Designing a minibinder against phosphatidylglycerophosphatase A

The target is phosphatidylglycerophosphatase A from Thermoactinomycetaceae, or possibly one domain of it: MNHDCPKSGWIPLLYDHTLRLLAQRGVTLMDIAEIAYELQRPYNEHLKKDQCLTSVEQVLKKREIQHAIITGIALDVLAEEKRLPNPLQLMMEIDEPLYGLDEILALSITNVYGTIGLTSFGYLDKIKIGILRDLNNRTGNVHVFLDDLVAGVAAAASARIAHENPDMERYREEEIDLIDKKEEGA

The starting design is a three-helix minibinder of 68 residues: SKRFAEMLYKAVYDQMRKEYGDDPDLEEVFKKMKRLLEKYPDGDEEEFARKFMALIHEHHRILRKKKQ

Backbone model:
């Protein structure tokens, strides 16, 4: 492309940089894959964790998702180091109840993967499983963005698996019961 | 008032219109989504989230079958 760009050699390595940032924050790809596995296991009895790992890898290869992760982790790290300008520094330290940008950033990940991605993220926002429980309970760290980003990637990977799963029929009956068949008499 | 359930419903509704706008079965899905939102128990966001995710997986399954 433009050979005059001094940073063109940096961009092809963005995937590896994203993985290193996650690892530095204590999150492995397998941690995320296990969440995706738990989300999709009720709908796919043949699902294997290696399929989930592959799905996570494919999600993380998308540039917009790499940008979201890099941005959110940078904000968490700067907040831990007390290097953000106020009032943003204070807002992140107290986890301001009306601050919702972390969720918006994570939703930008799931929007790529449709309604399953959106609802899976909504599920993970309320039901913390796997490493999300660990991140939610940590002390001494700022992870305002990190847990939402991890949930977003897991939700996206889950949606990708669901879109490729031809055999969801067996778990539909259980889910129909959850949707409340008692409304038939109304 | 801002509620988790209402925010999630709006986002999913908008996305379903974008993805499936001409599907004649979409109105039945919206009716189920609205009934779920209206019956959402106070303080039971986990139950809403679980049921809503299940509804959307079922919708996806049905659409997949129609393409076969």
């Amino acid at each position: 492309m433009n050979h005059d760009c001094p940073k063109s050699g940096w961009i092809p390595l963005l995937y590896d940089h994203t993985l290193r940032l996650l690892a530095q924050r204590g999150v492995t790809l397998m941690d995320i894959a296990e969440i995706a596995y738990e989300l999709q296991r009720p709908y796919n009895e043949h699902l294997k964790k290696d399929q989930c790992l592959t799905s996570v890898e494919q999600v993380l290869k998308k540039r917009e998702i790499q940008h979201a992760i890099i941005t959110g982790i940078a904000l968490d790290v700067l907040a831990e180091e007390k290097r953000l300008p106020n009032p943003l520094q204070l807002m992140m330290e107290i986890d301001e109840p009306l601050y919702g940008l972390d969720e918006i950033l994570a939703l930008s990940i799931t929007n790529v993967y449709g309604t399953i991605g959106l609802t899976s993220f909504g599920y993970l926002d309320k039901i913390k499983i796997g490493i999300l429980r660990d991140l939610n309970n940590r002390t001494g760290n700022v992870h305002v963005f990190l847990d939402d980003l991890v949930a977003g990637v897991a939700a996206a990977a889950s949606a990708r698996i669901a879109h490729e799963n031809p055999d969801m029929e067996r778990y539909r009956e259980e889910e129909i019961d959850l949707i409340d068949k008692k409304e038939e008499g109304a | 008032s801002k509620r988790f359930a209402e925010m999630l419903y709006k986002a999913v509704y908008d996305q379903m219109r974008k993805e499936y706008g001409d599907d004649p079965d979409l109105e039945e899905v919206f009716k189920k989504m609205k009934r779920l939102l209206e019956k959402y128990p106070d303080g039971d966001e986990e139950e809403f989230a679980r049921k809503f995710m299940a509804l959307i997986h079922e919708h996806h399954r049905i659409l997949r079958k129609k393409k076969q």

Every structure and binding outcome here is a computed prediction, and none has been measured in an assay.

The site centres on a target helix carrying Thr115, Ile116, Leu118, Thr119, Tyr123 and Lys126. The binder's first helix meets it through Phe4, Val12, Gln15 and Met16. Its third helix lays Met53 and Ile56 against it and continues to the target loop around Met168, while its second reaches the target's Glu183. All changes are in the binder, and each mutant is made from and compared with the current lead, the best design so far.

1. What happens when K2R, A5L, Q15R and R50K are made together? Predicted binding is stronger, and this mutant becomes the current lead. In a shifted pose, Arg15 hydrogen-bonds to the target's Asn111, which Gln15 did not reach. Position 50 trades packing against target Tyr123 and Ile127 for a backbone hydrogen bond with Tyr43, while positions 2 and 5 make no lasting contact. No single change can take the credit.

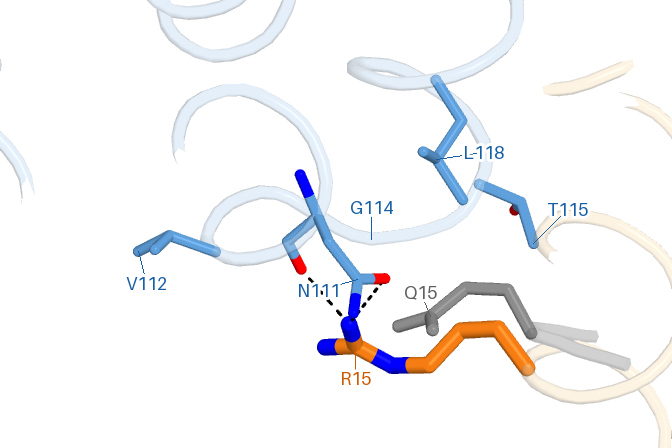
Q15R, with the old side chain in gray, the new in orange and target residues including Asn111, Gly114 and Thr115 in blue. Throughout, dashed lines are the polar contacts of just the one model drawn; some don't hold up in repeat predictions, and the text doesn't count them.

2. How does Y40E, in the second helix, affect the design? It is predicted to impair binding. Tyr40 rests against the target's Lys126 and Ile127 and hydrogen-bonds to the lysine's backbone, whereas glutamate offers a salt bridge to that lysine. The charge pair probably does not repay the loss of the ring's contacts.

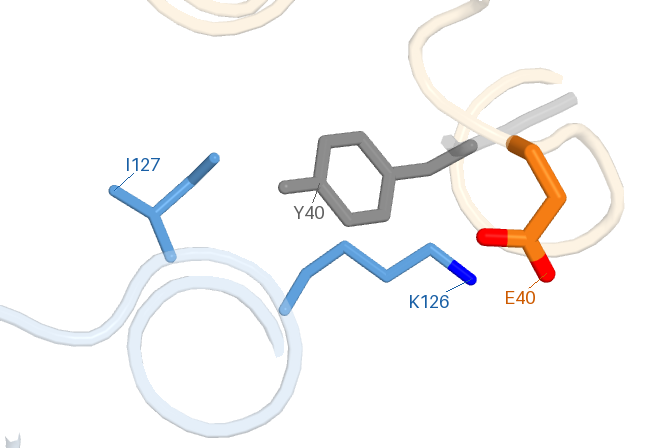
Y40E beside target Lys126 and Ile127.

3. What should we expect from F4I, R15L, M53Y and R61E? The modelled interaction gets weaker. The binder sits differently, with Tyr53 hydrogen-bonding to target Gln40, Ser120 and Ser158. But Ile4 only grazes the surface, Leu15 loses the bonds to target Asn111, and Glu61 has no steady partner. These losses may outweigh anything the tyrosine adds.

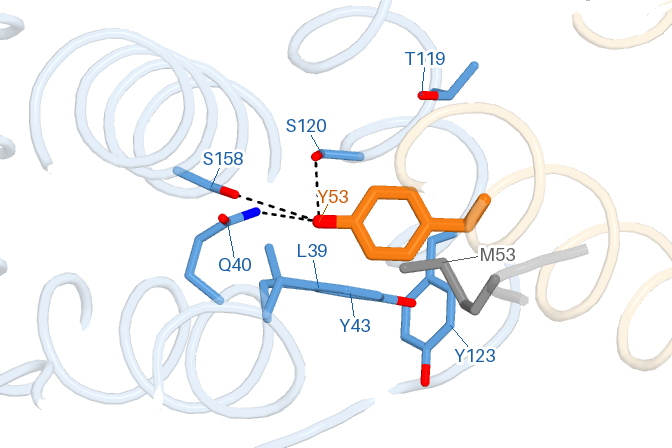
M53Y near target Gln40, Ser120, Tyr123 and Ser158, with the old binder overlaid on the new pose.

4. Does H57V, in the third helix, make a difference? It is predicted to be neutral, so the current lead keeps His57. Both side chains lie against the target's Tyr43 and Met168, suggesting that simple packing is enough here in this pose.

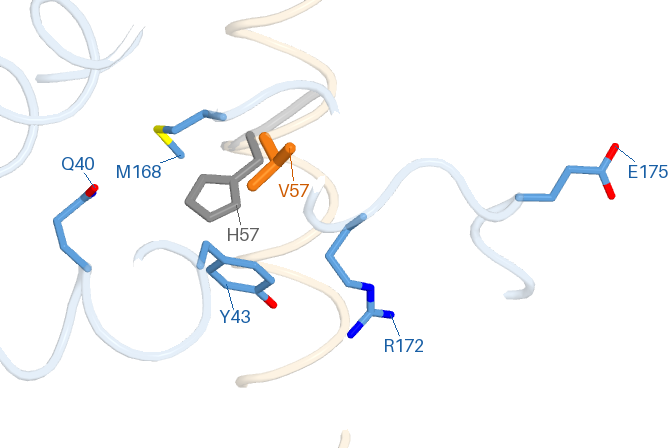
H57V among target Gln40, Tyr43 and Met168.

5. Where do F4H, K32N, Y40N and R61D take us? They are predicted to diminish binding sharply. The mutant cannot be placed reliably, so we know only what is at stake: Phe4 against target Leu107 and Phe121, Tyr40 against target Lys126, and the salt bridge from Lys32 to target Asp180. Disturbing them all at once may be too much.

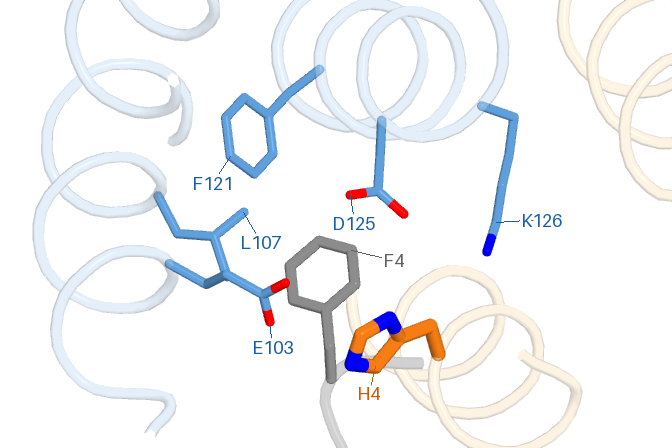
F4H with target Glu103, Leu107, Phe121 and Asp125.

6. What if K50R restores the starting arginine? This change is predicted to boost binding and is carried forward. Lysine's backbone hydrogen bond with target Tyr43 gives way to packing against Tyr123 and Ile127, which arginine's broad, flat end plausibly suits. The pose shifts, returning binder Phe4 to the target's Gly122 and Lys126. A helpful set of changes, like the first mutant's, can evidently hide an unhelpful one.

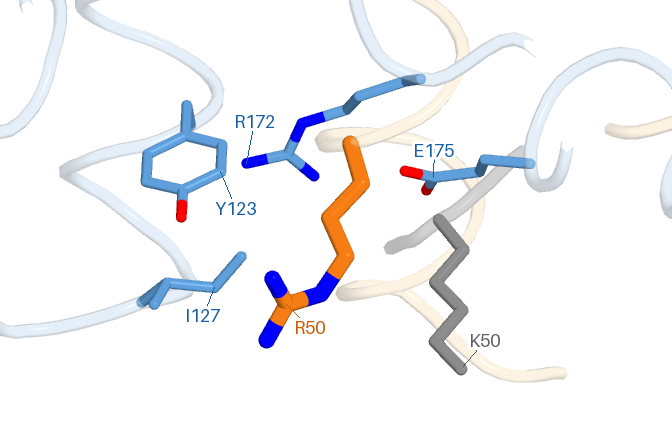
K50R beside target Tyr123 and Ile127, with the old binder overlaid on the new pose.

7. How do K10E, D25E, G43I and I56V fare? Predicted binding is far weaker, and no dependable pose emerges. Of the residues replaced, only Ile56 steadily touches the target, at Thr115, Ile116 and Thr119. Valine may underfill that spot, or replacing the loop glycine may strain the binder's fold, but this mutant cannot separate the two.

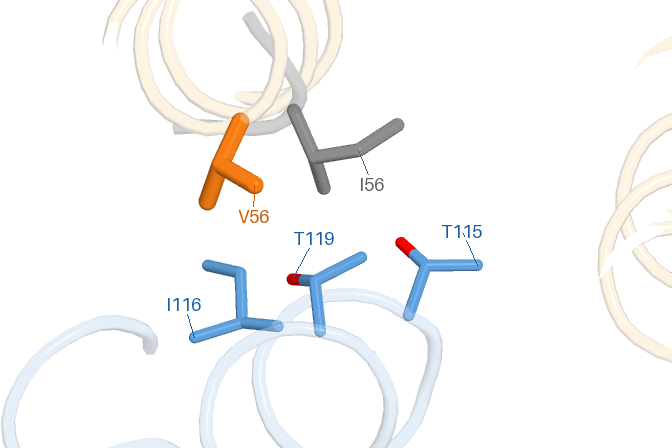
I56V against target Thr115, Ile116 and Thr119, with the mutant overlaid on the earlier pose.

8. What comes of E46Y, M53L and H57V, all in the third helix? The combination is predicted to be strongly deleterious, and its placement is uncertain. In the current lead, Glu46 touches target Lys126 and Ile127, and Met53 covers target Thr119, Ser120 and Tyr123. His57 now hydrogen-bonds to target Gln40, as a valine side chain cannot, so the earlier neutrality of H57V need not carry over.

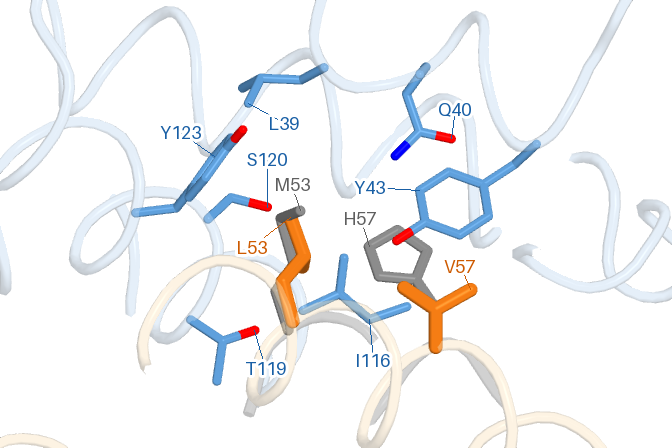
M53L and H57V near target Gln40, Tyr43, Thr119 and Tyr123.

9. What does M53H do by itself? The modelled interaction gets much weaker. Histidine keeps methionine's neighbours and adds a hydrogen bond to target Ser120, but binder Phe4, Met7 and Val12 each lose some packing. A rigid, polar ring may fit here less well than a flexible, nonpolar chain, unsettling the first helix.

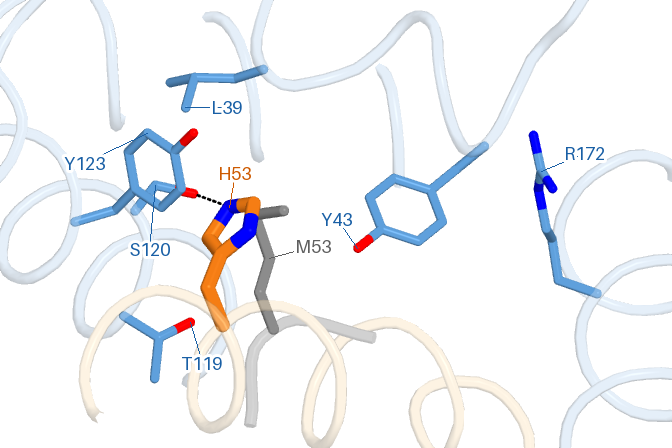
M53H among target Tyr43, Thr119, Ser120 and Tyr123.

10. And what of I56N alone? It is predicted to impair binding severely. Isoleucine packs against the target's Thr115, Ile116 and Thr119, and burying a polar amide in its place may be costly in this design. Without a trustworthy pose, the asparagine's contacts cannot be read.

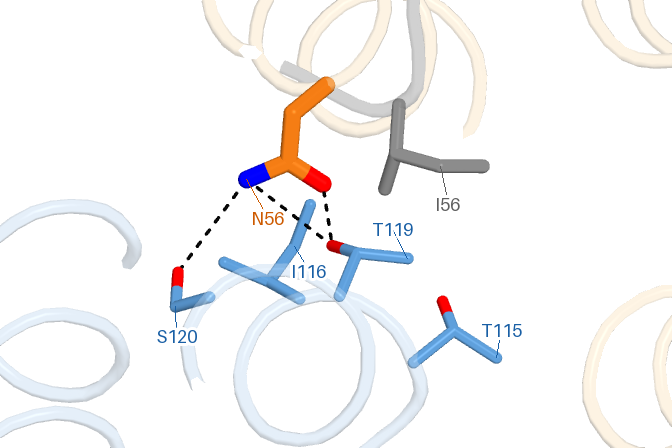
I56N beside target Thr115, Ile116 and Thr119.

11. How does the first helix respond to F4L? Predicted binding is about the same, and Phe4 stays. Its ring spans a target patch that includes Glu103, Leu107, Phe121 and Asp125, of which leucine keeps only Glu103. Binder Leu5 and Leu8 pick up target Asp125 and Leu107, respectively, which may compensate.

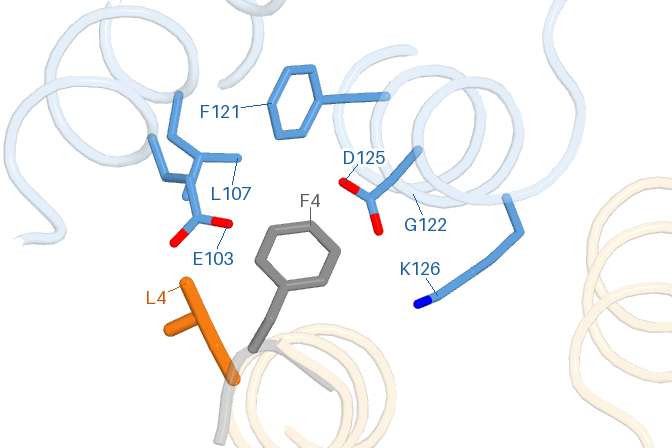
F4L with target Glu103, Leu107, Phe121 and Asp125.

12. What follows from F4V, K51R and E58R? Together they are predicted to diminish binding greatly. Val4 scarcely reaches the patch that phenylalanine covers. Arg51 keeps lysine's contact with target Ile179, and Arg58 adds a salt bridge to target Glu173. Lost packing along the first helix is a plausible cause, though the valine is not tested alone.

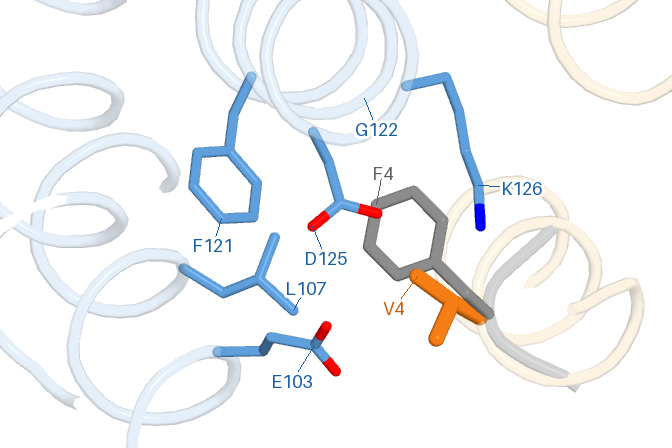
F4V near target Glu103, Phe121 and Asp125.

13. What do K51L, I56N and R64Q do in combination? They are predicted to improve binding, and all three enter the current lead. Position 51 moves from target Ile179 to Glu175 and Ile176. Asn56 keeps isoleucine's neighbours and hydrogen-bonds to target Thr115 and Thr119, whose hydroxyls suit an amide. Gln64 retains arginine's bond to the target backbone at Asn165, but not at Ala162 or His163. Since I56N alone fares so poorly, its effect appears to depend on its company.

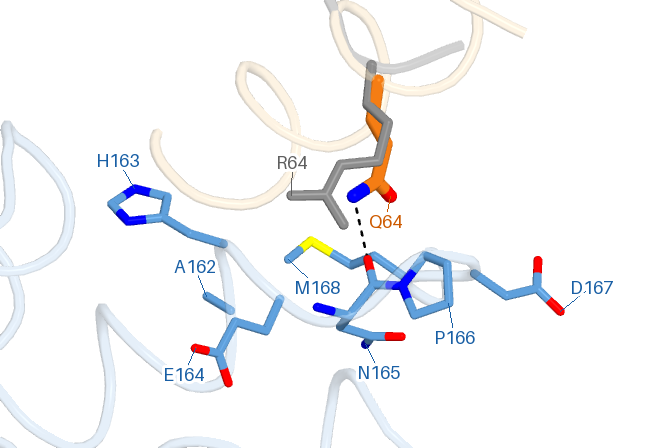
R64Q beside target Ala162, His163, Asn165 and Pro166.

14. What if we now make L5A, M16L, N56I and Q64R? Predicted binding is much weaker. Ala5 loses leucine's contacts with target Asp125 and Lys126, and Ile56 gives up the threonine hydrogen bonds. Leu16 still touches target Thr115, while Arg64 bonds to the target backbone at His163 instead of Asn165. Three of these changes restore starting residues, and the contacts do not single out a cause.

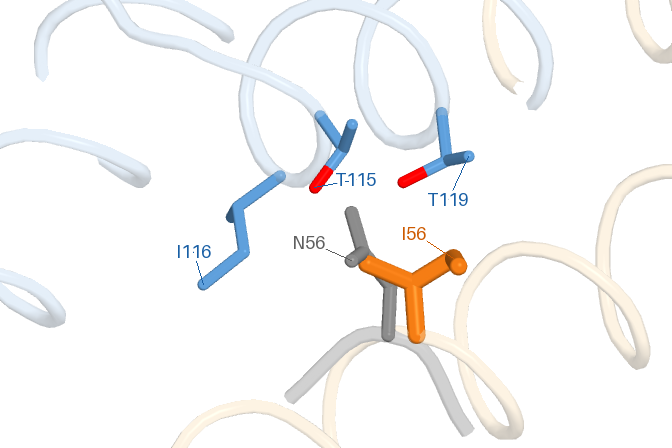
N56I against target Thr115, Ile116 and Thr119.

15. How do M53H, L63V and Q64N play out? This set is predicted to be highly deleterious, leaving no reliable pose. Leu63 has no steady target contact to lose, but Met53 is well enclosed, and a shorter amide at 64 might miss the backbone of target Asn165. Its earlier result makes M53H a suspect, without settling the matter.

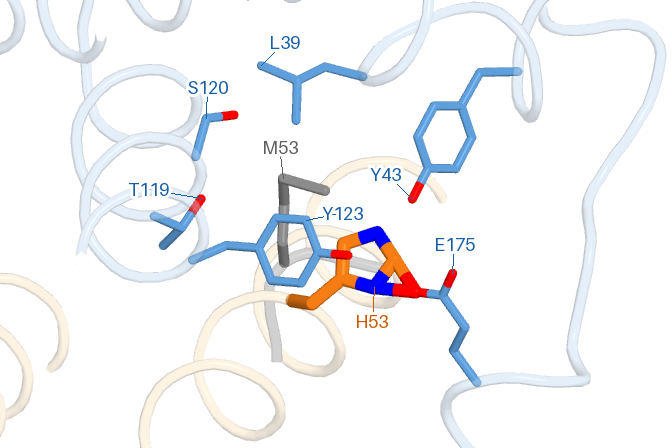
M53H near target Leu39, Thr119, Ser120 and Tyr123.

16. What is the effect of S1Q, L8Y, E47N and Q64Y? The modelled interaction gets far weaker. Tyr8 adds a hydrogen bond to the backbone of target Leu118, and Asn47 removes a negative charge near target Glu175. However, positions 1 and 64 lose their bonds to target Glu103 and Asn165. Binder Phe4 also leaves target Leu107 and Phe121, perhaps crowded by the larger residue at 8.

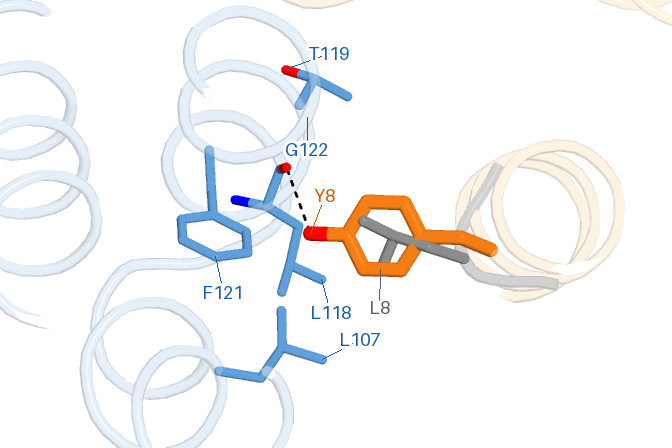
L8Y among target Leu107, Leu118 and Phe121.

17. What happens when L51K alone brings back the lysine? It is predicted to impair binding drastically, and the binder no longer settles into a credible pose. Leucine lies against the target's Glu175 and Ile176. Although that helix is acidic, nonpolar packing seems to matter more here than a complementary charge, at least alongside the binder's Asn56 and Gln64.

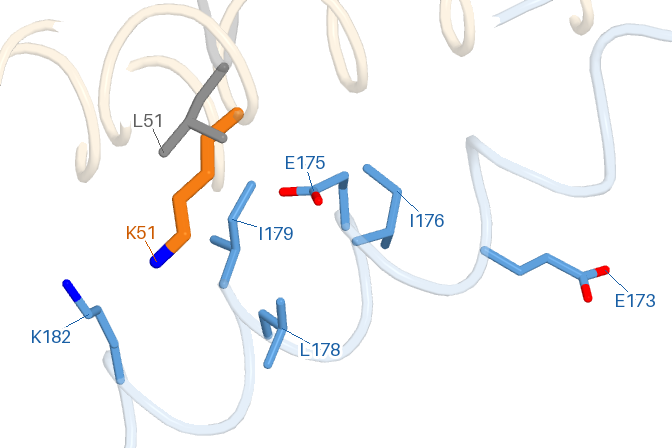
L51K beside target Glu175, Ile176 and Ile179.

18. How does M53H alone behave in the current lead? Predicted binding is far weaker. Methionine touches the target's Leu39, Thr119, Ser120 and Tyr123, whereas histidine keeps only Tyr123. Binder Arg50 also loses its salt bridge to target Glu173, and Leu51 parts from target Ile176, suggesting that methionine helps seat this stretch of the third helix.

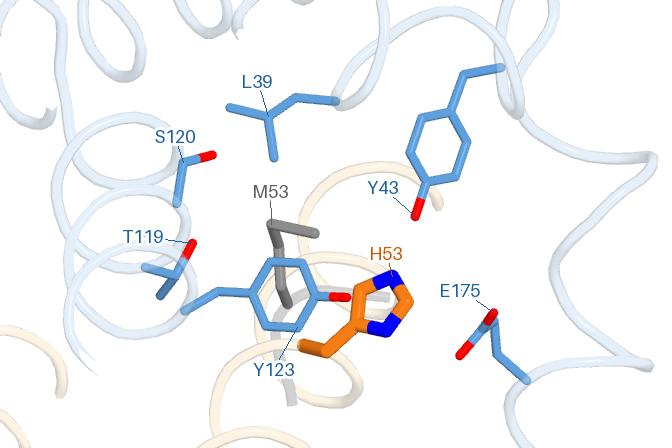
M53H with target Leu39, Thr119, Ser120 and Tyr123.

The best design overall is mutant 13, which carries K2R, A5L, Q15R, K51L, I56N and R64Q. Its interface is confidently modelled, and its predicted binding is far stronger than the starting design's.

Its sequence is: SRRFLEMLYKAVYDRMRKEYGDDPDLEEVFKKMKRLLEKYPDGDEEEFARLFMALNHEHHRILQKKKQ

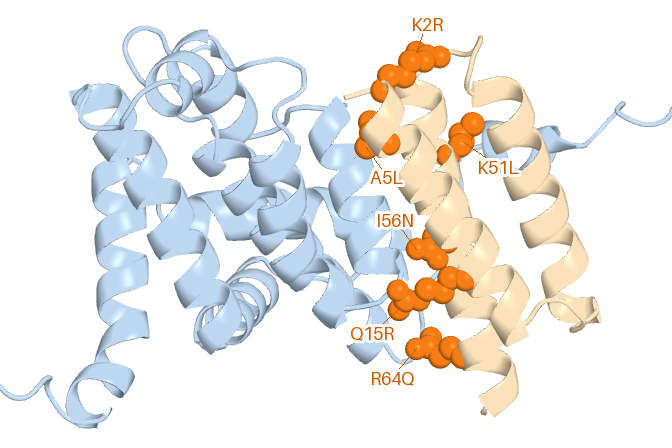
The final complex, with the target in pale blue, the binder in pale orange and side chains that differ from the start as orange spheres.

What, then, does this target want from a binder? The predictions favor a third helix with arginine at 50 against target Tyr123 and the nearby glutamates, leucine at 51 against target Ile176, and a flexible, nonpolar methionine at 53 between target Leu39 and Tyr123. Single changes support each of these. Asparagine at 56, bonding to the target's threonines, and glutamine at 64, bonding to its loop backbone, are favored only as part of a set with Leu51. In the first helix, position 4 appears to need a sizeable hydrophobic side chain, with phenylalanine and leucine about equal where compared.

The predictions argue against histidine at 53, against pairing Lys51 with Asn56 and, less certainly, against valine or isoleucine at 4. They also discourage giving up packing for a new hydrogen bond or salt bridge, since several mutants gain such a bond and are still predicted to bind more weakly.